# A nanobody against a DUF971 domain-containing protein

A tryptophan is the only helical residue at this site on a DUF971 domain-containing protein from Hyphomicrobiales; the rest lie in strands and loops. The binder is a 121-residue nanobody. All structures and binding effects described here are predicted by computation, and none is measured.

The target sequence, possibly one domain of the protein: MTPLQLTLKPERRTLAITWDGGDISLIPASVLRRRSRDAEVLRASLDGRDENFDNVQVADIEPIGSYGIRLVFSDGHDRGIYPWQYLREIADSLA

The starting nanobody: QVQLVESGGGLVQAGGSLRLSCTASGYKYPINIMAWYRQAPGKERELVAAISSSGTTNYADSVKGRFTISRDNTKNTVSLQMDSLKPEDTAVYYCNAVSIIRSIGLRLLFWGQGTQVTVSS

Predicted complex (target, then binder):
């Protein structure tokens, strides 16, 4: 599955993904931020820090080639890369 | 950071006019379509008017002849001139911007926060 459309509502707290099969996934920005595949996120987890992302927003979406996106968050985090398959895994984990 | 900033809403008497404006900033891709949608209480959001970067327009039947959409491509500003306003035009009006990334067949769709238009009888 690949996405046909990515939608940001004005509150920027949910990424809506319309997949080519017709399904729509709604992923909270907090979930995306918490699951960023960035070394600092891993390091914080290993240090036992439980950061609160409840108020984080998706500030920007940047496509990466044909296989994913980079997300920019309101807290300044901009190193998270999300391949389409990873976004699907995140969305499925919420169902 | 992509932002859509709306202005121009307010309270007006029936038969009056308002001009809505929305400026898109922080975009990294060309904005192919800008549009106005509206949502009245208890109703679904509906398209009011859309305009492409080439100037092609589309209007809802209920507003044809009364509303005019226009666009400044250099500033990515869309405006909606609303004349001959009726109480049934009362709604929250939302700016919408769409970028089409043709190389991967992907649409990026952004909504503004909305501006209230209230038309009193």
């Amino acid at each position: 599955m690949t996405p046909l459309q990515l939608t940001l509502k004005p509150e920027r707290r949910t990424l809506a993904i319309t997949w080519d099969g017709g399904d729509i996934s709604l992923i909270p920005a907090s979930v995306l931020r918490r699951r960023s595949r960035d070394a600092e996120v891993l390091r914080a987890s290993l240090d036992g820090r439980d950061e609160n992302f409840d108020n984080v927003q998706v500030a920007d979406i940047e496509p990466i080639g044909s296989y994913g996106i980079r997300l920019v968050f309101s807290d300044g985090h901009d190193r998270g890369i999300y391949p389409w398959q990873y976004l699907r895994e995140i969305a499925d984990s919420l169902a | 950071q992509v932002q859509l900033v709306e202005s121009g809403g307010g309270l007006v008497q029936a038969g009056g006019s308002l001009r809505l404006s929305c400026t898109a900033s922080g975009y990294k891709y060309p904005i192919n379509i800008m549009a106005w949608y509206r949502q009245a209480p208890g109703k679904e959001r509906e398209l009011v008017a859309a305009i492409s970067s080439s100037g092609t327009t589309n209007y809802a039947d209920s507003v044809k002849g009364r509303f005019t959409i226009s666009r400044d491509n250099t500033k990515n500003t869309v405006s909606l001139q609303m004349d001959s306003l009726k109480p049934e035009d009362t709604a929250v009006y939302y700016c919408n911007a769409v970028s089409i990334i043709r190389s991967i067949g992907l649409r990026l769709l952004f909504w503004g926060q909305g501006t209230q238009v209230t038309v009193s009888s």

Numbering runs sequentially along each chain, without an antibody scheme. At the start, the binder's CDR3 and adjoining framework pair backbone to backbone with the target strand from L4 to L8, while CDR1 lies near target D60 to P63. Every substitution is in the binder, and each trial is compared with the reference, the best design so far.

## CDR3 along the target strand

What does I104->R + G105->Y + L108->Y do? The variant ranks far lower, and no reliable binding arrangement emerges. In the reference, I104 rests on target S66, G105 grazes target P3 and L4, and L108 lies against target L6 and P63. Each substitution adds bulk, so crowding is plausible, but no single one can be blamed.

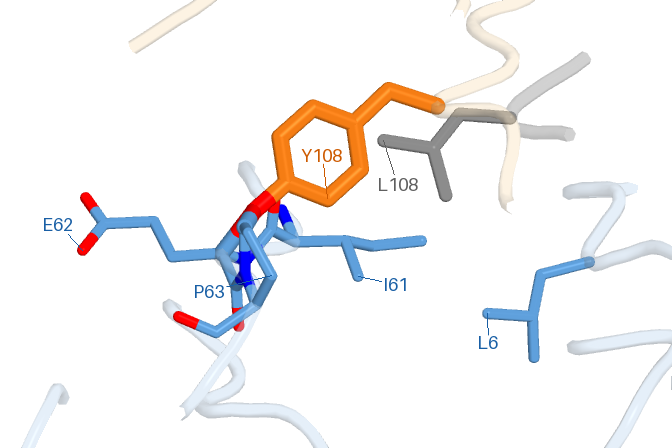
L108->Y near target L6, I61, E62 and P63, with the old side chain gray, the new one orange and target residues blue. The close-ups each come from a single predicted structure, whose polar contacts are dashed; only those that persist from model to model count as bonds in the text.

How does G105->A + L108->D + F110->W fare? It too ranks far lower, with its placement uncertain. Aspartate puts a charge where leucine meets nonpolar target L6 and P63, which may be costly. The lost flexibility of glycine, or a larger ring where F110 meets target L8, could also contribute.

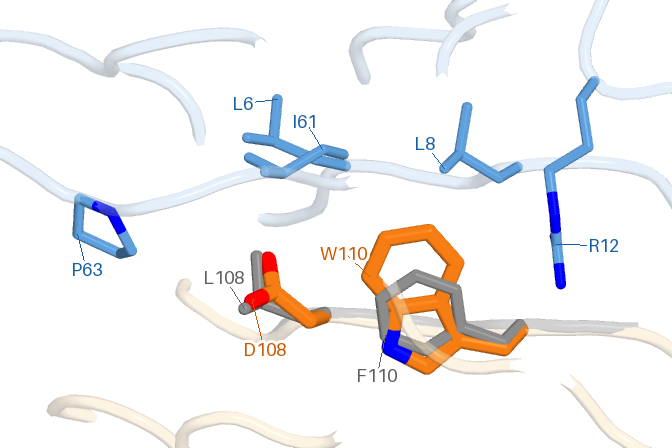
L108->D + F110->W, laid onto the earlier design's pose, with target L6, L8, R12, I61 and P63.

Does L109->I make a difference? The rank is about the same, and the reference stays. Both side chains lie against target Q5 and T7, and the backbone hydrogen bonds to target L6 and L8 persist. Moving a branch within a nonpolar side chain seems to matter little here.

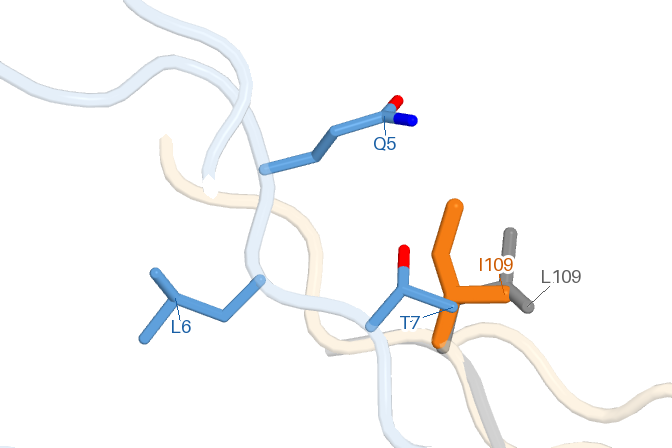
L109->I beside target Q5, L6 and T7.

What follows from L106->F + R107->K? The rank falls sharply, and the complex cannot be modelled with confidence. In the reference, L106 nestles against target P3, Q5 and L6. R107 pairs its backbone with target L4 and L6, and both leans on and hydrogen-bonds to target Q5. A rigid ring or a shorter basic side chain could each upset this fit.

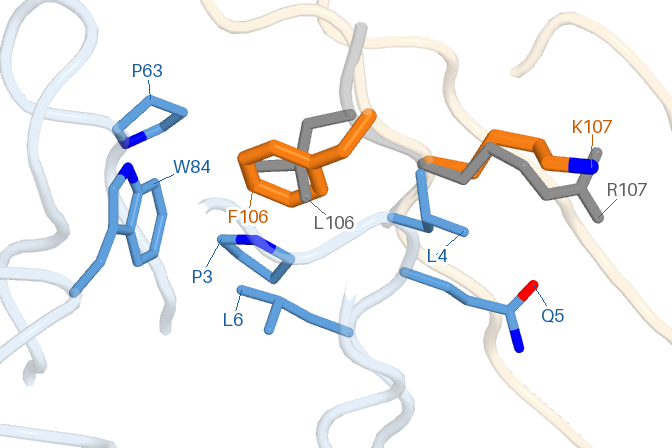
L106->F + R107->K with target P3, L4, Q5, L6, P63 and W84.

## CDR1 and the middle of CDR3

What about K28->R + R107->H? The modelled interaction is essentially unchanged, so neither is kept. In CDR1, K28 forms salt bridges with target D60 and E62; arginine keeps the bridge to D60 but only touches E62, and both sit near the like charge of target R70. H107 loses the hydrogen bond to target Q5 while still lying against it and keeping the backbone pairing. That hydrogen bond may be dispensable.

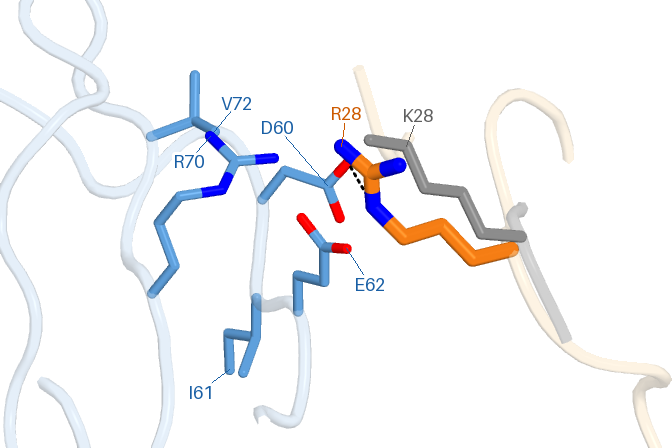
K28->R near target D60, E62 and R70.

Where does G105->D + L108->P land? It ranks far lower, with no dependable docked structure. G105, beside target P3 and L4, gains a charge, and the leucine facing target L6 and P63 is gone. Proline lacks a backbone NH and suits strands poorly, so it may distort the pairing, though its effect is not isolated.

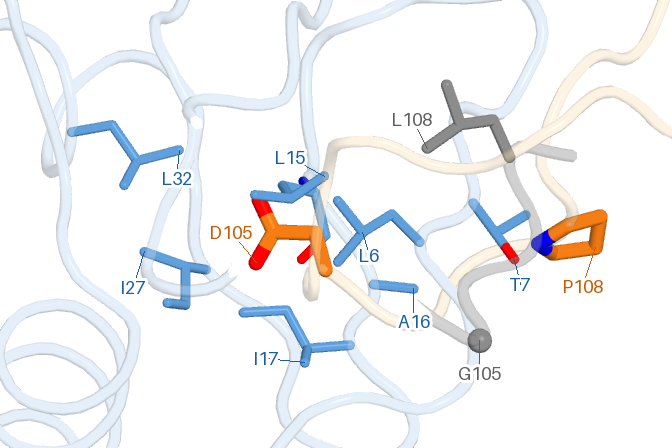
L108->P + G105->D, laid onto the earlier design's pose, with target residues including L6, T7, L15 and I17.

Does S99->A, in CDR3, change anything? The modelled interaction gets stronger, and this becomes the reference. Neither serine nor alanine makes a lasting contact with the target, and binder Y29 loses its contact with target P63. The contacts do not explain the gain; an effect on the loop's own shape is one possibility.

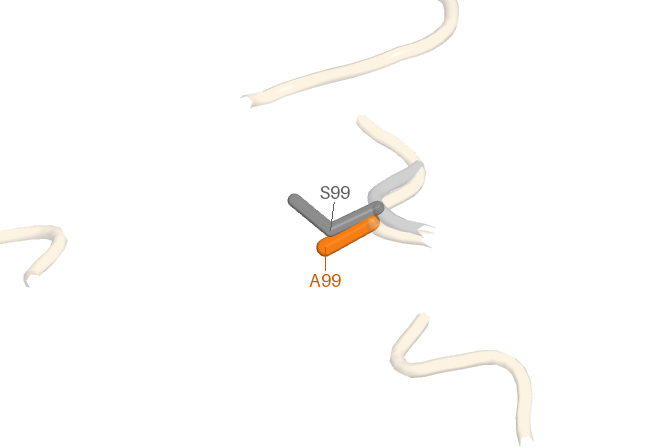
S99->A, with no target residue close enough to be drawn.

## Where CDR3 meets the framework

What happens with L109->Q? It ranks higher and is carried forward. Glutamine keeps leucine's contacts with target Q5 and T7 and the backbone bonds to target L6 and L8, and adds a hydrogen bond to T7. Binder L106 loses touch with target L4. Since isoleucine changed little here, the likely benefit is an amide that suits these polar neighbors.

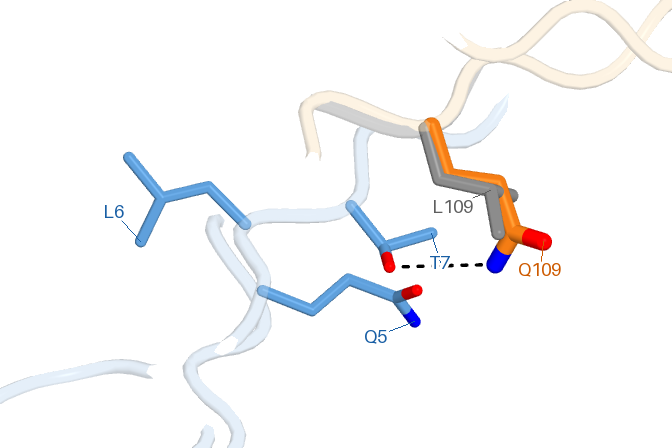
L109->Q beside target Q5, L6 and T7.

And F110->V? The modelled interaction gets weaker. Valine still reaches target L8, but its smaller side chain probably covers less of that leucine. Nearby contacts shift too: binder Y94 and W111 take over from Q113 at target P10, and binder Q109 slips off target Q5. F110 stays.

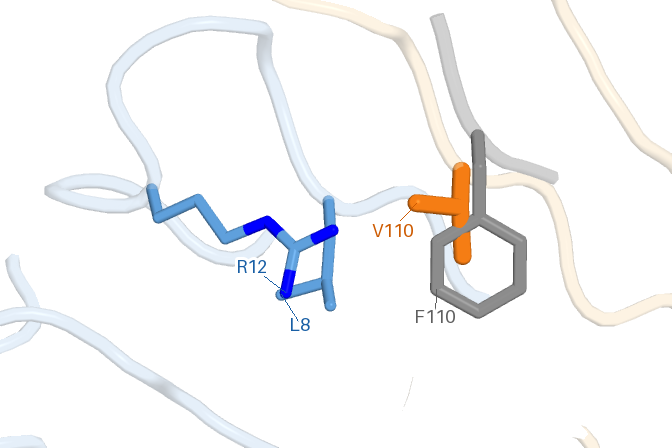
F110->V with target L8 and R12.

## CDR1 and the nonpolar patch

How does Y29->R + L108->Q + F110->L compare? It ranks far lower. Y29 in CDR1 gives up a hydrogen bond to target D60, and the arginine rests on target P63 instead. L110 still meets target L8, but Q108 only brushes target L6, I61 and P63, where leucine sat firmly against L6. A polar amide on this nonpolar patch is a reasonable suspect, although the substitutions are not separated.

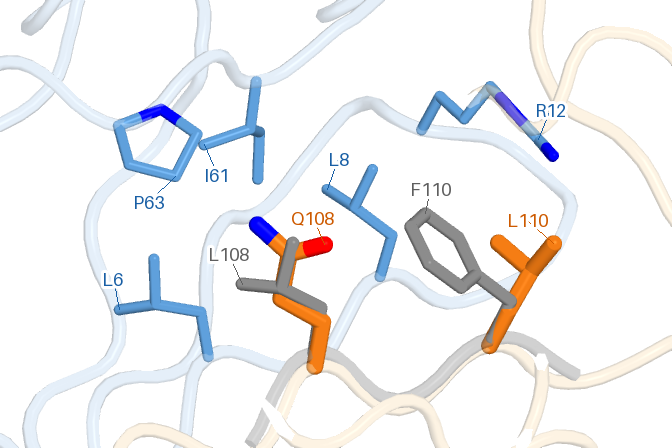
L108->Q + F110->L with target L6, L8, R12, I61 and P63.

What is the effect of Y29->P + R107->I? The modelled interaction gets much weaker. Proline cannot replace the tyrosine's hydrogen bond to target D60, and binder K28 loses its salt bridge with target E62. I107 keeps the backbone pairing and lies against target Q5, but no longer hydrogen-bonds to it. Both loops lose polar contacts, and either could be responsible.

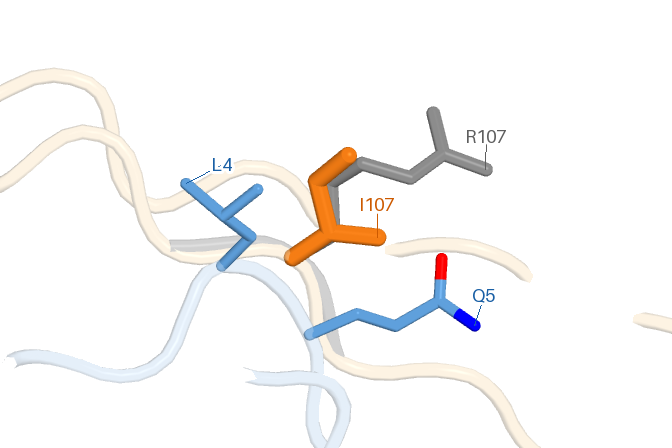
R107->I beside target L4 and Q5.

## The tip of CDR3 and its surroundings

What comes of N58->K + I104->Q + L108->F? The variant ranks higher, and all three substitutions enter the reference. Position 58, in CDR2, stays clear of the target. Where I104 meets only target S66, glutamine also reaches target P63 and W84 and hydrogen-bonds to the backbone of target I64, G65 and G68. F108 extends leucine's contact with target L6 to I61, P63 and I69. An amide for exposed backbone and a ring for a nonpolar patch both make chemical sense, but this trial cannot divide the credit.

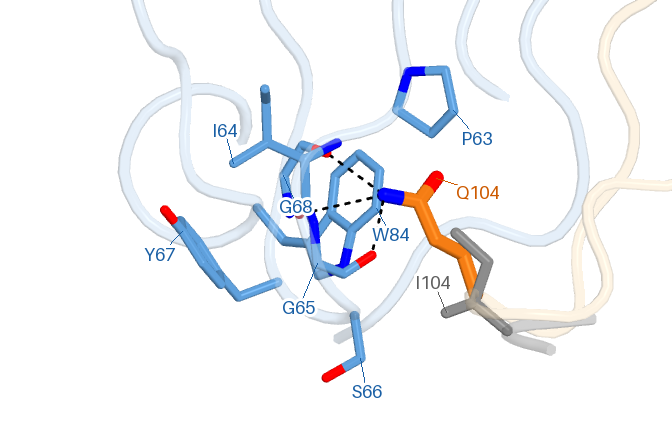
I104->Q with the target stretch from P63 to G68 and target W84.

How does Q104->I + F108->I + Q109->L rank? Lower than the reference. I104 retains only the contact with target S66, having no side-chain group that can hydrogen-bond to the loop. I108 touches target L6 and I61 but falls short of P63 and I69, and L109 lacks the hydrogen bond to target T7. Any of these losses could contribute.

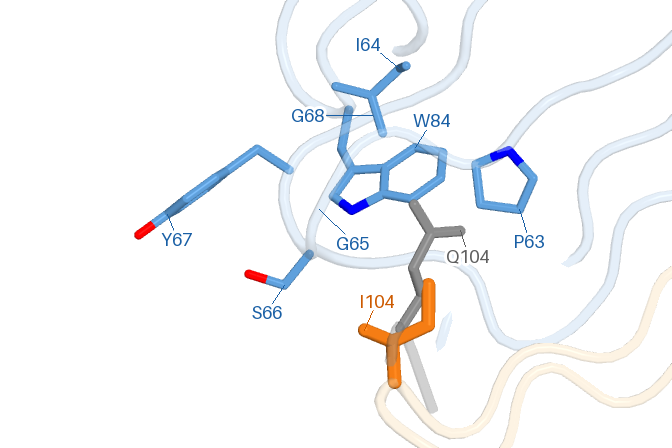
Q104->I with target P63 to G68 and W84.

What does Y29->R + R102->N bring? The modelled interaction gets stronger, and the pair joins the reference. Y29, which here contacts target P63 and bonds to the backbone of target I61, gives way to an arginine that forms a salt bridge with target D60. R102 has no persistent target contact, while asparagine skims target P63, G65, S66 and W84. Binder K28 loses its bridge to target E62, and binder Q104 draws back from target P63 and I64. The new charge pair may help, but Y29->R also appeared in a much weaker variant, without that bridge, so context seems to matter.

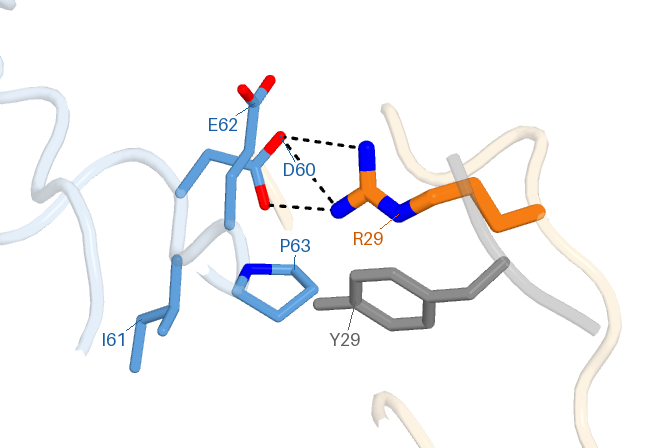
Y29->R near target D60, I61, E62 and P63.

What does Q104->I do on its own? It ranks lower, so glutamine stays. In this reference Q104 only grazes target S66; isoleucine sits more firmly against it, and binder F108 gains contact with target L6. These contacts do not account for the drop. A polar side chain may simply suit this partly exposed spot better.

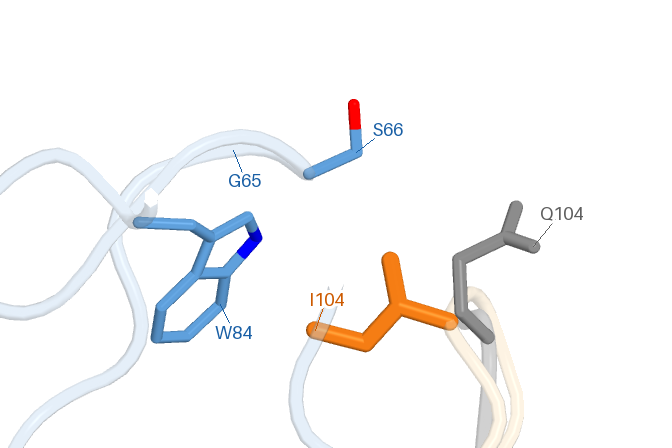
Q104->I near target G65, S66 and W84.

## Side chains around the paired strand

How does R107->F + F108->M turn out? The modelled interaction gets much weaker. F107 preserves the backbone pairing and lies against target Q5 without hydrogen-bonding to it. M108 meets target L6 and I61 where the ring met L8 and I61, and binder V2 leaves target D60. Histidine lost the same Q5 bond at little apparent cost, so that loss alone is an unlikely explanation.

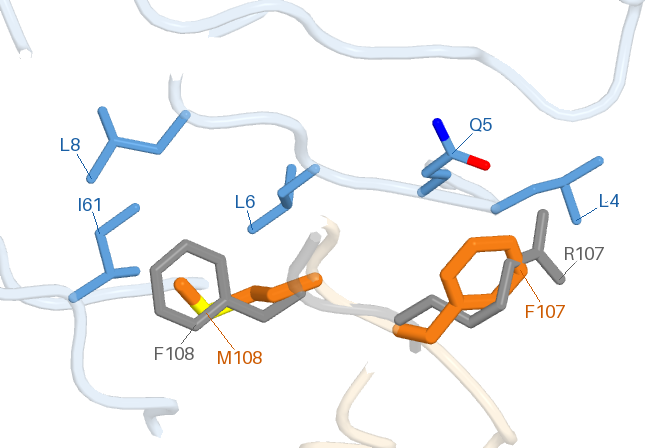
R107->F + F108->M with target L4, Q5, L6, L8 and I61.

What happens with L106->Y? The rank drops steeply. Leucine fits among target P3, L4, Q5, L6 and W84; tyrosine keeps all but Q5, and neighboring binder residues even gain contacts. The drop is larger than these changes suggest. A bulky ring may fit this niche poorly, which would agree with the earlier variant carrying L106->F.

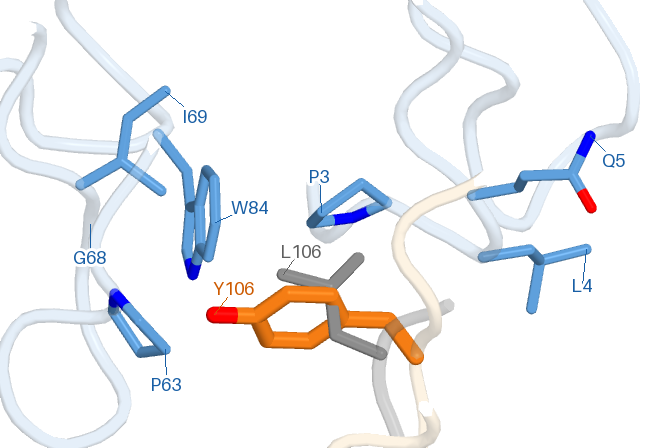
L106->Y with target residues including P3, L4, Q5 and W84.

And R107->S? It ranks far lower. Serine keeps the backbone pairing and a hydrogen bond to target Q5, but is too short to lie along that residue. Farther away, binder R29 loses its salt bridge with target D60, and binder Q1 and V2 lose contacts with target R12 and D60. Covering Q5 seems more important than bonding to it, though the isoleucine and phenylalanine variants show that coverage does not guarantee a good rank.

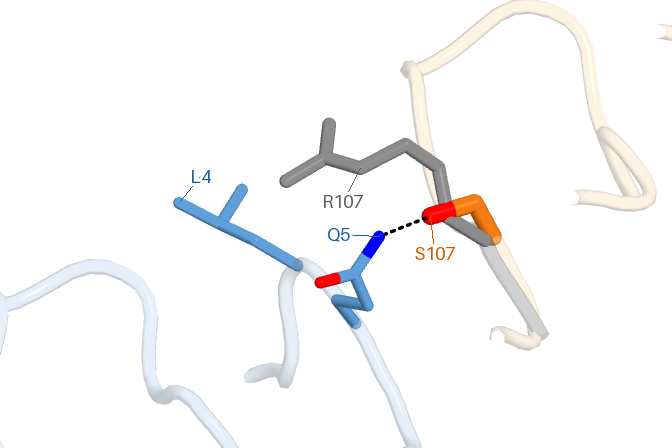
R107->S beside target L4 and Q5.

What does I101->Y do in CDR3? The modelled interaction gets much weaker. Both residues rest on target P63, but with tyrosine, binder F108 shifts from target L8 toward L6 and I69, and binder Q1 and V2 again lose contacts with target R12 and D60. The larger ring may push its neighbors out of place.

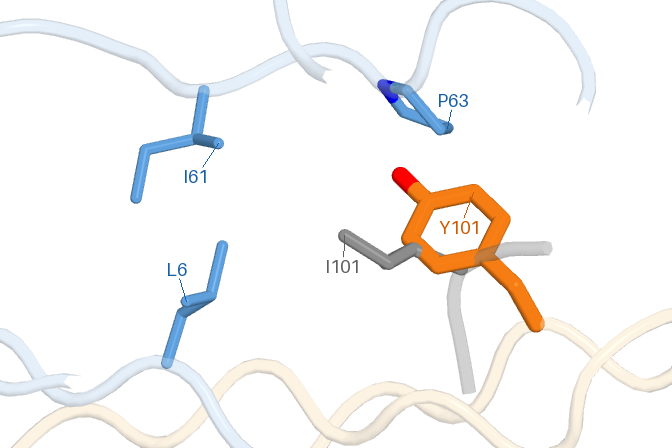
I101->Y with target L6, I61 and P63.

## The whole interface

The best design overall is the reference established by Y29->R + R102->N. It ranks far higher than the start, with a confidently predicted interface, and carries Y29->R + N58->K + S99->A + R102->N + I104->Q + L108->F + L109->Q.

Its sequence: QVQLVESGGGLVQAGGSLRLSCTASGYKRPINIMAWYRQAPGKERELVAAISSSGTTKYADSVKGRFTISRDNTKNTVSLQMDSLKPEDTAVYYCNAVAIINSQGLRFQFWGQGTQVTVSS

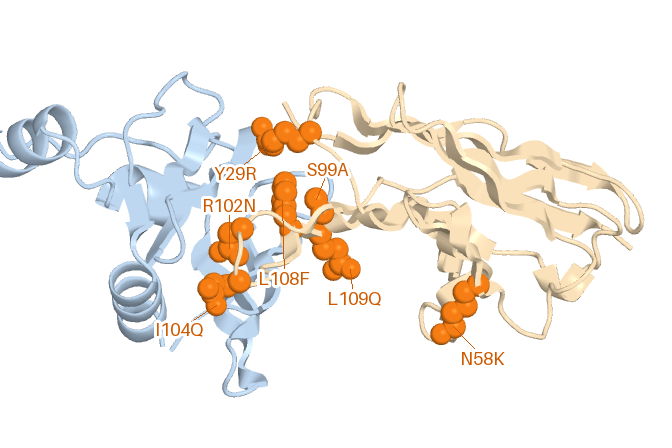
The whole final complex, with the target pale blue, the binder pale orange and side chains that differ from the start as orange spheres.

The predictions favor a binder that pairs its backbone with target L4, L6 and L8 through positions 107, 109 and 111. On the polar face of that strand, they favor arginine at 107 lying along target Q5, with histidine apparently tolerated, and glutamine at 109 hydrogen-bonding to target T7. The nonpolar contacts are best served by leucine at 106 near target P3 and W84, isoleucine at 101 on target P63, and phenylalanine at 108 near target L8 and I61, although F108 is never tested alone.

Around this core, the predictions prefer phenylalanine to valine at 110, glutamine to isoleucine at 104, and alanine to serine at 99. Arginine at 29 can pair with target D60, while K58 and N102 have no separately demonstrated benefit.

The clearest things to avoid are tyrosine at 101 or 106 and serine at 107, each of which greatly weakens the modelled interaction by itself. Replacing G105, or putting a polar residue or proline at 108, also looks unfavorable, though that evidence comes only from combined substitutions.